Engineer: The target is 7,8-dihydroneopterin aldolase from Bacteroidota: MATIHLQDLKFFAHHGCFDEERLIGTHFRVDVEIETASCPALYSDRLEDAIDYAEVYQRIADEMEKPSRLLEHVAGRILRCLVTAYEPVGCRVTVSKLSPAIGGEAGSASVVLSEKDLQQG

The starting nanobody is: QVQLVESGGGLVQAGGSLRLSCAASGRITSKNYMGWYRQAPGKQRELVAAILGRILIDYGDFVKGRFTISRGNAKNTVYLQMNSLSVEDTAVYYCAATEPGVIYTEPPRASDFDYWGQGTQVTVSS

Here is the predicted structure of the unmutated complex.
Amino acid sequence: MATIHLQDLKFFAHHGCFDEERLIGTHFRVDVEIETASCPALYSDRLEDAIDYAEVYQRIADEMEKPSRLLEHVAGRILRCLVTAYEPVGCRVTVSKLSPAIGGEAGSASVVLSEKDLQQG
Amino acid sequence: QVQLVESGGGLVQAGGSLRLSCAASGRITSKNYMGWYRQAPGKQRELVAAILGRILIDYGDFVKGRFTISRGNAKNTVYLQMNSLSVEDTAVYYCAATEPGVIYTEPPRASDFDYWGQGTQVTVSS
Repeated sequence: MATIHLQDLKFFAHHGCFDEERLIGTHFRVDVEIETASCPALYSDRLEDAIDYAEVYQRIADEMEKPSRLLEHVAGRILRCLVTAYEPVGCRVTVSKLSPAIGGEAGSASVVLSEKDLQQG
Repeated sequence: QVQLVESGGGLVQAGGSLRLSCAASGRITSKNYMGWYRQAPGKQRELVAAILGRILIDYGDFVKGRFTISRGNAKNTVYLQMNSLSVEDTAVYYCAATEPGVIYTEPPRASDFDYWGQGTQVTVSS
């Protein structure tokens, strides 16, 4: 079992409830953790036996290019994408809006979703 | 190449329960979404429930806890337990499945399903 972390992925993107936010854009950070049941690359040293970090990044970037009103929605798209692509035993996605417009000064506002949030029927 | 066969439909009184089953022939694995759509006369097909592997479960808004989808151990059979049925649940219920290995970033739409069963009639009497 191995856990893969991609942390502090930075994006300029167009997510927000207000039309101006979606038009102008702002800065976001994405952090992901992917837990696998096995790690065959531990023994084989073959690329096809490991999760390709560049591929993970590109999948996240593609979803970040699609505007959403809510952080939960874009985080959900990223989470569903990673779960379907890699069939992990665990997966956690954090999407943070930097310098959010919430009536006071804050460094970020974040949503954390995990595979447990997809198992509710 | 994939064929889907529904069973378990029929006539039931309002407030009652039914359990639908769908068996797939051909190659169906955890990488195929399987699920249920329904269509009442004069209406468009609408999602009832869909399941990918054991993690991704999507329900139509009208379900709200009354129905439960589950998948058999071999992953080629899905079940729909339907409780607290009302007249509005009267429809033809279709089993559906996607091609395997498609990456989903949102709940699947009817157009995403490649294989469809012939449907089973569910009729709820008042």

Analyst: Every structure and every effect on binding discussed here comes from computation, not from experiment.

Engineer: The first round is Asp58Asn/Pro107Asn, numbering sequentially along each chain. The binder's Asp58, in CDR2, forms a salt bridge with the target's Arg80, and Pro107, in CDR3, rests against the same arginine. Is predicted binding preserved, improved or reduced?

Analyst: Greatly reduced. The variant has no reliable modelled pose, so its contacts are unknown. Disturbing two partners of Arg80 is a plausible cause, but this round cannot separate them.

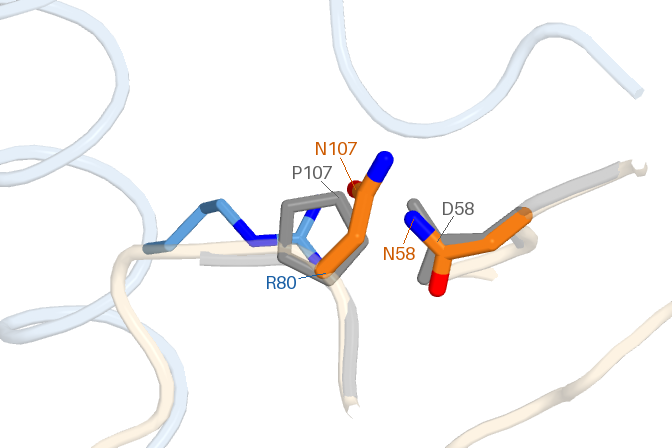
Asp58Asn/Pro107Asn overlaid on the parent's pose near target Arg80, with old side chains gray, new ones orange and target residues blue. Here and below, any dashes link polar atoms that lie close in one sampled model; the text counts only contacts that most of the models share.

Engineer: In the starting binder, CDR2's Leu52 lies against target Thr84, and CDR3's Ile103 against target Cys81 and Ala85. Estimate whether Leu52Ser/Ile103Asp improves, impairs or maintains binding.

Analyst: It is predicted to impair binding severely, and no dependable pose emerges. These small target residues share a helix and offer a surface suited to nonpolar side chains. Serine probably covers too little of it, and aspartate would be costly to bury. Either could account for the loss.

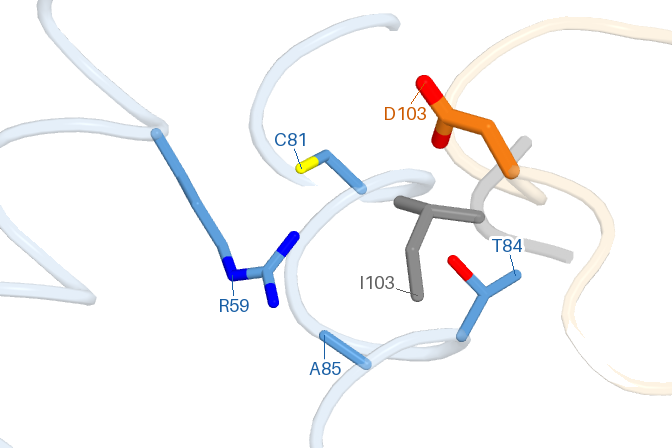
Ile103Asp overlaid on the parent's pose, with target Arg59, Cys81, Thr84 and Ala85.

Engineer: Asp58Asn alone changes the salt-bridge partner of target Arg80 and leaves Pro107 in place. Does it gain or lose affinity compared with the parent sequence?

Analyst: It loses a great deal of predicted affinity and cannot be placed with confidence. Asparagine is about the size of aspartate but neutral, which suggests that the negative charge facing Arg80 is what matters. This substitution suffices for a large loss, so the effect of Pro107Asn remains unknown.

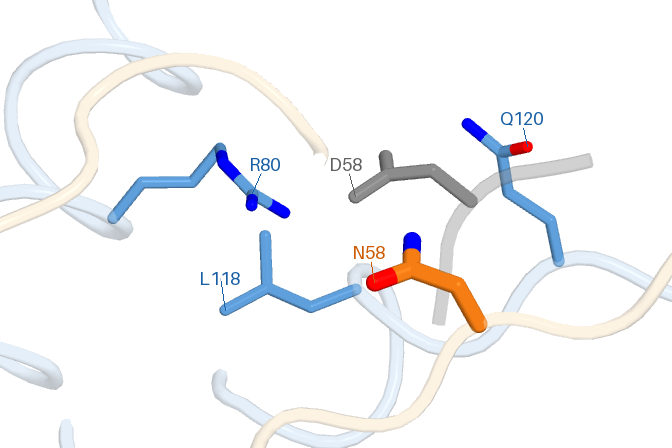
Asp58Asn, with target Arg80, Leu118 and Gln120.

Engineer: Next is Ile57Lys/Tyr104Phe. CDR2's Ile57 only grazes target Leu118 and Gln120. CDR3's Tyr104 sits against target Thr84, with a backbone hydrogen bond to it and a backbone-to-backbone one with Cys81. Should I expect a boost in binding?

Analyst: No, expect about the same, so the parent sequence stays. Lys57 lies against target Gln119, while Phe104 keeps the tyrosine's contacts and also meets Arg80. The hydroxyl appears dispensable for those hydrogen bonds, though the two substitutions could be offsetting each other.

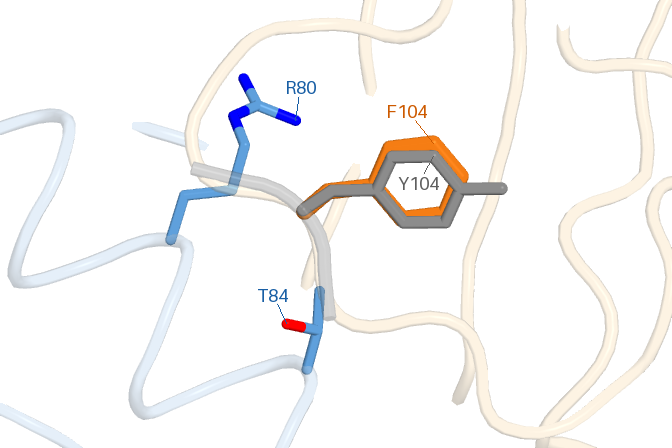
Tyr104Phe, with target Arg80 and Thr84.

Engineer: Ile57Phe/Asp58Arg replaces that lightly engaged isoleucine and the aspartate paired with target Arg80. Is binding preserved, improved or reduced?

Analyst: Sharply reduced in the prediction, with no trustworthy pose. Arg58 would put a positive charge beside the target's arginine, and even neutral asparagine fares badly there. Losing the acid is the likely explanation, although Phe57 may contribute.

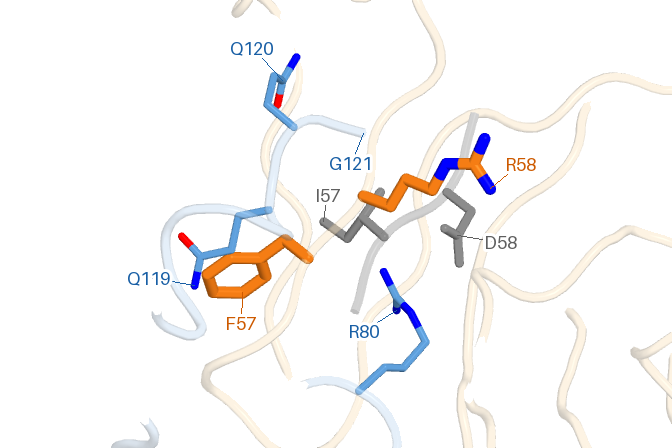
Ile57Phe/Asp58Arg, with target Arg80, Gln119, Gln120 and Gly121.

Engineer: Lys31, in CDR1, touches Glu87 in a target loop, and Leu52 touches target Thr84. Estimate whether Lys31Arg/Leu52Phe improves, impairs or maintains binding.

Analyst: It improves predicted binding, and both substitutions enter the parent sequence. Arg31 stays against Glu87 and adds a hydrogen bond to the backbone of target Ala85, while Phe52 covers Thr84. Elsewhere, the binder's Ile57 settles against target Gln119, and its framework Lys75 forms a salt bridge with Glu87. Arginine's extra hydrogen-bond donors and the ring's broader face may both help, but neither can be credited alone.

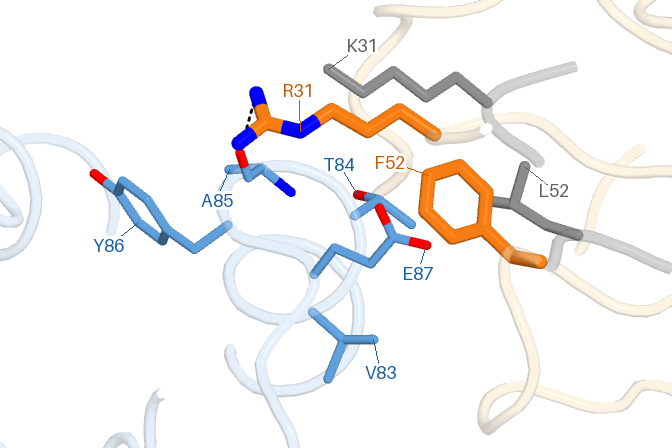
Lys31Arg/Leu52Phe, with target Val83, Thr84, Ala85, Tyr86 and Glu87.

Engineer: CDR3's Glu106 leans on Arg77 in a target helix. Does Glu106His gain or lose affinity compared with the new parent sequence?

Analyst: It loses heavily in computed affinity, and its placement is uncertain. Glutamate has no modelled salt bridge here, but its charge probably suits the neighbourhood of target Arg77 and Arg80. Histidine gives up that charge and brings a ring that may fit poorly.

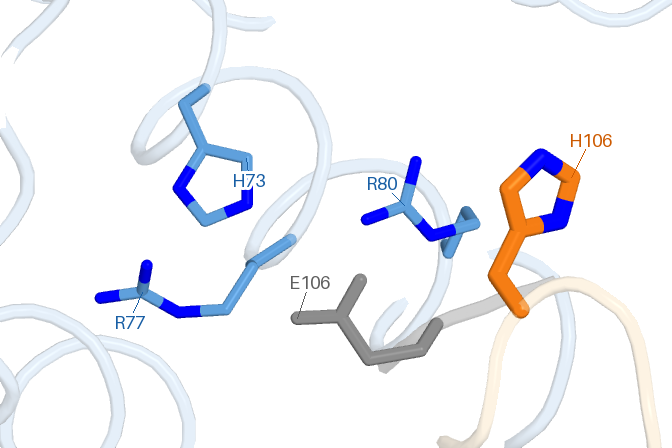
Glu106His, with target His73, Arg77 and Arg80.

Engineer: Now take Leu56Ile/Tyr104Phe. CDR2's Leu56 contacts target Arg80, Val83 and Leu118. Tyr104 by now lies against both Arg80 and Thr84, with its backbone hydrogen bonds to Cys81 and Thr84. Should I expect a boost?

Analyst: Yes, a boost is predicted, and both are carried forward. Ile56 and Phe104 keep the same partners, while the binder's Ile57 gains a backbone-to-backbone hydrogen bond with target Leu118. Isoleucine branches close to the backbone and favors an extended chain, which may align its neighbour for that bond. The earlier neutral round containing Tyr104Phe hints at Ile56 as the source, but does not isolate it.

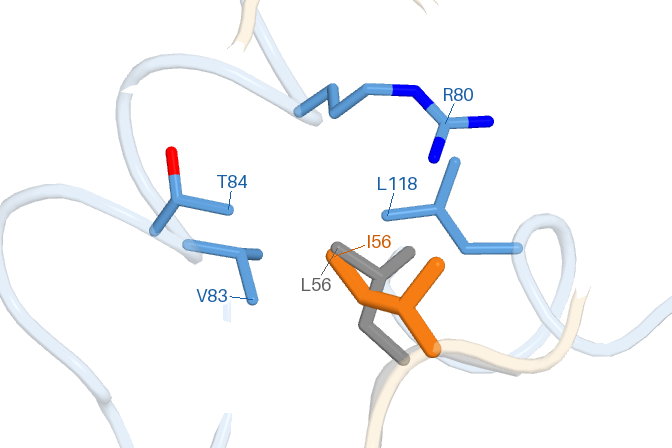
Leu56Ile, with target Arg80, Val83, Thr84 and Leu118.

Engineer: Asp114, in CDR3, has no lasting contact with the target. Is binding preserved, improved or reduced following Asp114Ala?

Analyst: Improved, according to the prediction, so Ala114 joins the parent sequence. The alanine makes no lasting contact either, and the contacts do not explain the gain.

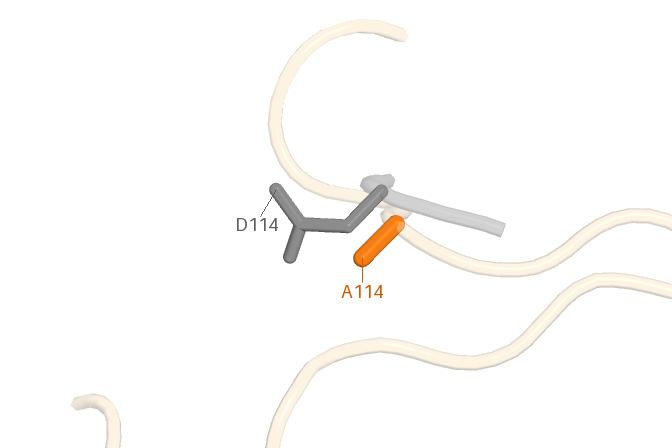
Asp114Ala, with no target residue near enough to be drawn.

Engineer: CDR3's Val102 just brushes target Thr84. Estimate whether Val102Leu improves, impairs or maintains binding.

Analyst: It is expected to impair binding, so valine stays. Leu102 also only brushes Thr84, and the binder's Arg31 gains a hydrogen bond to that threonine's backbone. Nothing in these contacts accounts for the decline, and an added hydrogen bond evidently does not guarantee a better design.

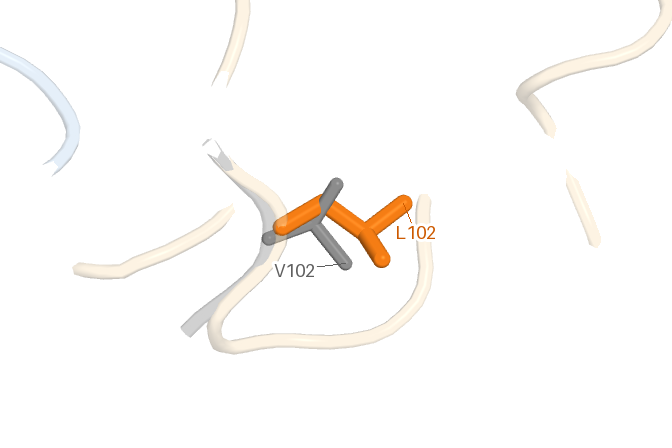
Val102Leu, with no target residue near enough to be drawn.

Engineer: Arg31 rests on target Glu87. Phe104 lies against target Arg80 and Thr84 and has backbone hydrogen bonds with Cys81 and Thr84. Does Arg31Asn/Phe104Glu gain or lose affinity?

Analyst: It loses much of its predicted affinity, leaving no credible pose to inspect. Glutamate would replace a ring lying on the helix with a charged group that prefers water, and asparagine may be too short to reach Glu87. Their shares of the loss are unresolved.

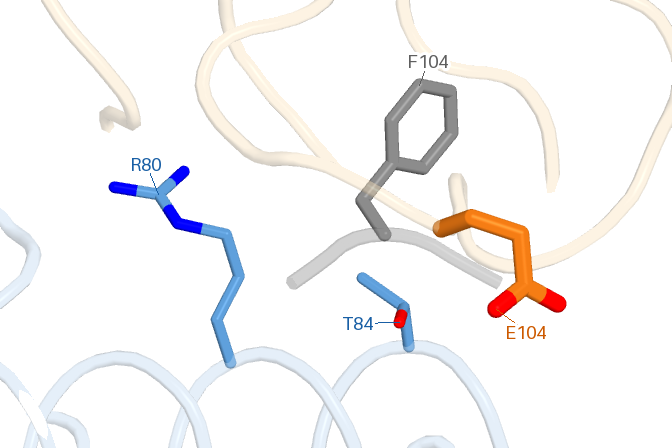
Phe104Glu overlaid on the parent's pose, with target Arg80 and Thr84.

Engineer: Phe104Ile alone exchanges that ring on target Arg80 and Thr84 for a branched nonpolar side chain. Should I expect it to boost binding?

Analyst: No, expect a steep decline. Ile104 retains only the backbone hydrogen bond to Thr84, losing the packing and the bond with target Cys81. Being nonpolar seems insufficient. Since tyrosine and phenylalanine both support those contacts, a flat aromatic ring probably seats this part of CDR3 on the helix.

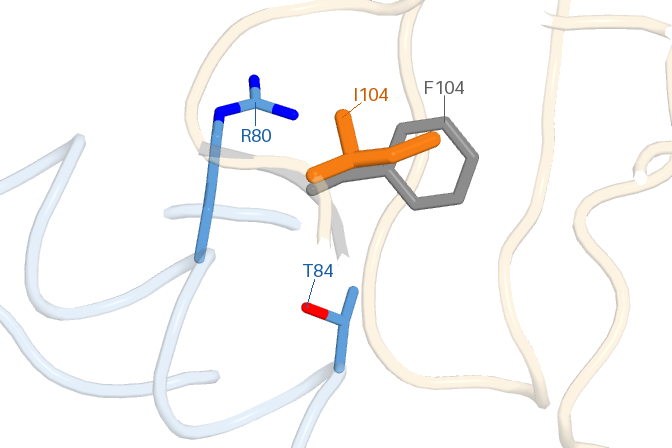
Phe104Ile, with target Arg80 and Thr84.

Engineer: Ile103 covers target Cys81 and Ala85, and Pro107 meets target Arg80. Is binding preserved, improved or reduced following Ile103Pro/Pro107Arg?

Analyst: Predicted binding is greatly reduced, and the pose is unresolved. Proline at 103 could distort the backbone beside Phe104's hydrogen bonds, while arginine at 107 could repel Arg80. Both are inferences, as neither position is changed alone.

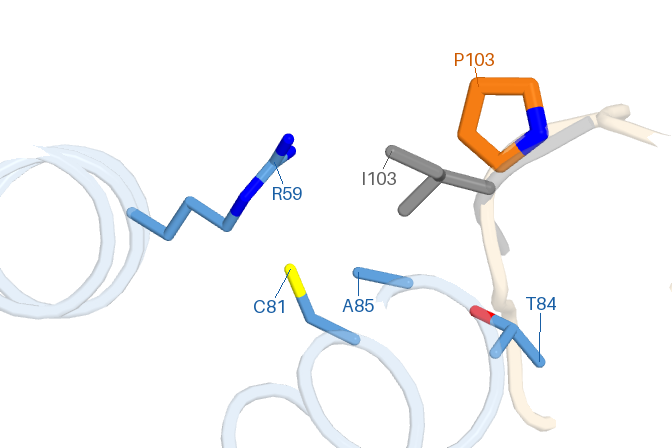
Ile103Pro overlaid on the parent's pose, with target Arg59, Cys81, Thr84 and Ala85.

Engineer: Arg31Tyr/Phe52Ser changes the residues touching target Glu87 and Thr84, respectively. Estimate whether it improves, impairs or maintains binding.

Analyst: It is predicted to impair binding badly, with no convincing pose. Tyrosine removes a positive charge near Glu87, and serine removes most of the surface covering Thr84. Both variants with Ser52 fare very poorly, which suggests a need for bulk there, though each carries a second substitution.

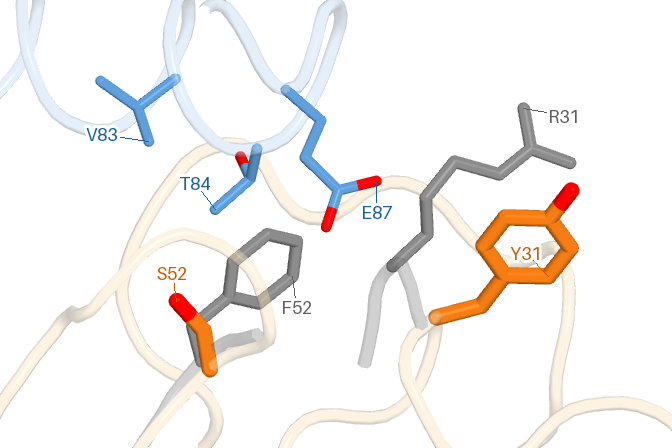
Arg31Tyr/Phe52Ser overlaid on the parent's pose, with target Val83, Thr84 and Glu87.

Engineer: Glu106Leu replaces the glutamate lying against target Arg77. Does it gain or lose affinity compared with the parent sequence?

Analyst: It loses predicted affinity, though the drop is less severe than with histidine. Leu106 still contacts Arg77. Leucine may mimic glutamate's nonpolar stem better than a ring does, while the losses with both replacements suggest that the negative charge helps.

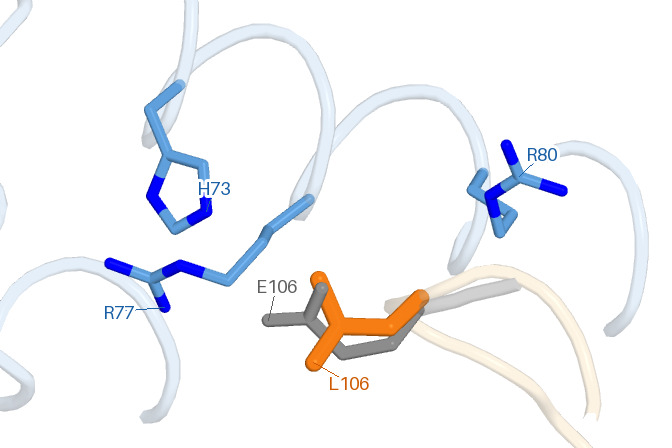
Glu106Leu, with target His73, Arg77 and Arg80.

Engineer: Which design comes out best overall?

Analyst: The one carrying Lys31Arg/Leu52Phe/Leu56Ile/Tyr104Phe/Asp114Ala. It is predicted to bind far better than the starting nanobody, and its interface is modelled with confidence.

Its sequence is: QVQLVESGGGLVQAGGSLRLSCAASGRITSRNYMGWYRQAPGKQRELVAAIFGRIIIDYGDFVKGRFTISRGNAKNTVYLQMNSLSVEDTAVYYCAATEPGVIFTEPPRASDFAYWGQGTQVTVSS

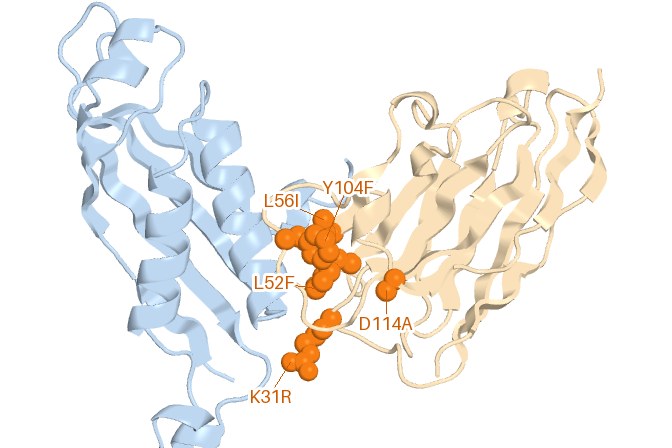
The whole final complex, with the target pale blue, the binder pale orange and the side chains that differ from the start as orange spheres.

Engineer: What does this target want from a binder?

Analyst: The predictions favor a binder that surrounds target Arg80 and covers the helix around it. The binder's Asp58 supplies the salt bridge and Tyr33 a hydrogen bond, while Ile56, Phe104 and Pro107 press against the arginine. Single substitutions give the firmest preferences: an acid at 58, an aromatic ring at 104, and glutamate at 106 beside target Arg77.

Paired substitutions suggest, less certainly, bulky nonpolar residues at 52 over target Thr84 and at 103 over Cys81 and Ala85, along with isoleucine at 56 and a positive residue at 31 near target Glu87. The binder's Lys75 also pairs with Glu87, Ile57 bonds through its backbone to target Leu118 and Gly121, and the untested Ile55 and Thr105 add packing. Alanine is favored over aspartate at 114, and valine over leucine at 102, for reasons the contacts do not reveal.

The predictions argue against removing the negative charge at 58 or 106 or the ring at 104. More tentatively, they disfavor positive charges facing Arg80, serine at 52, and aspartate or proline at 103.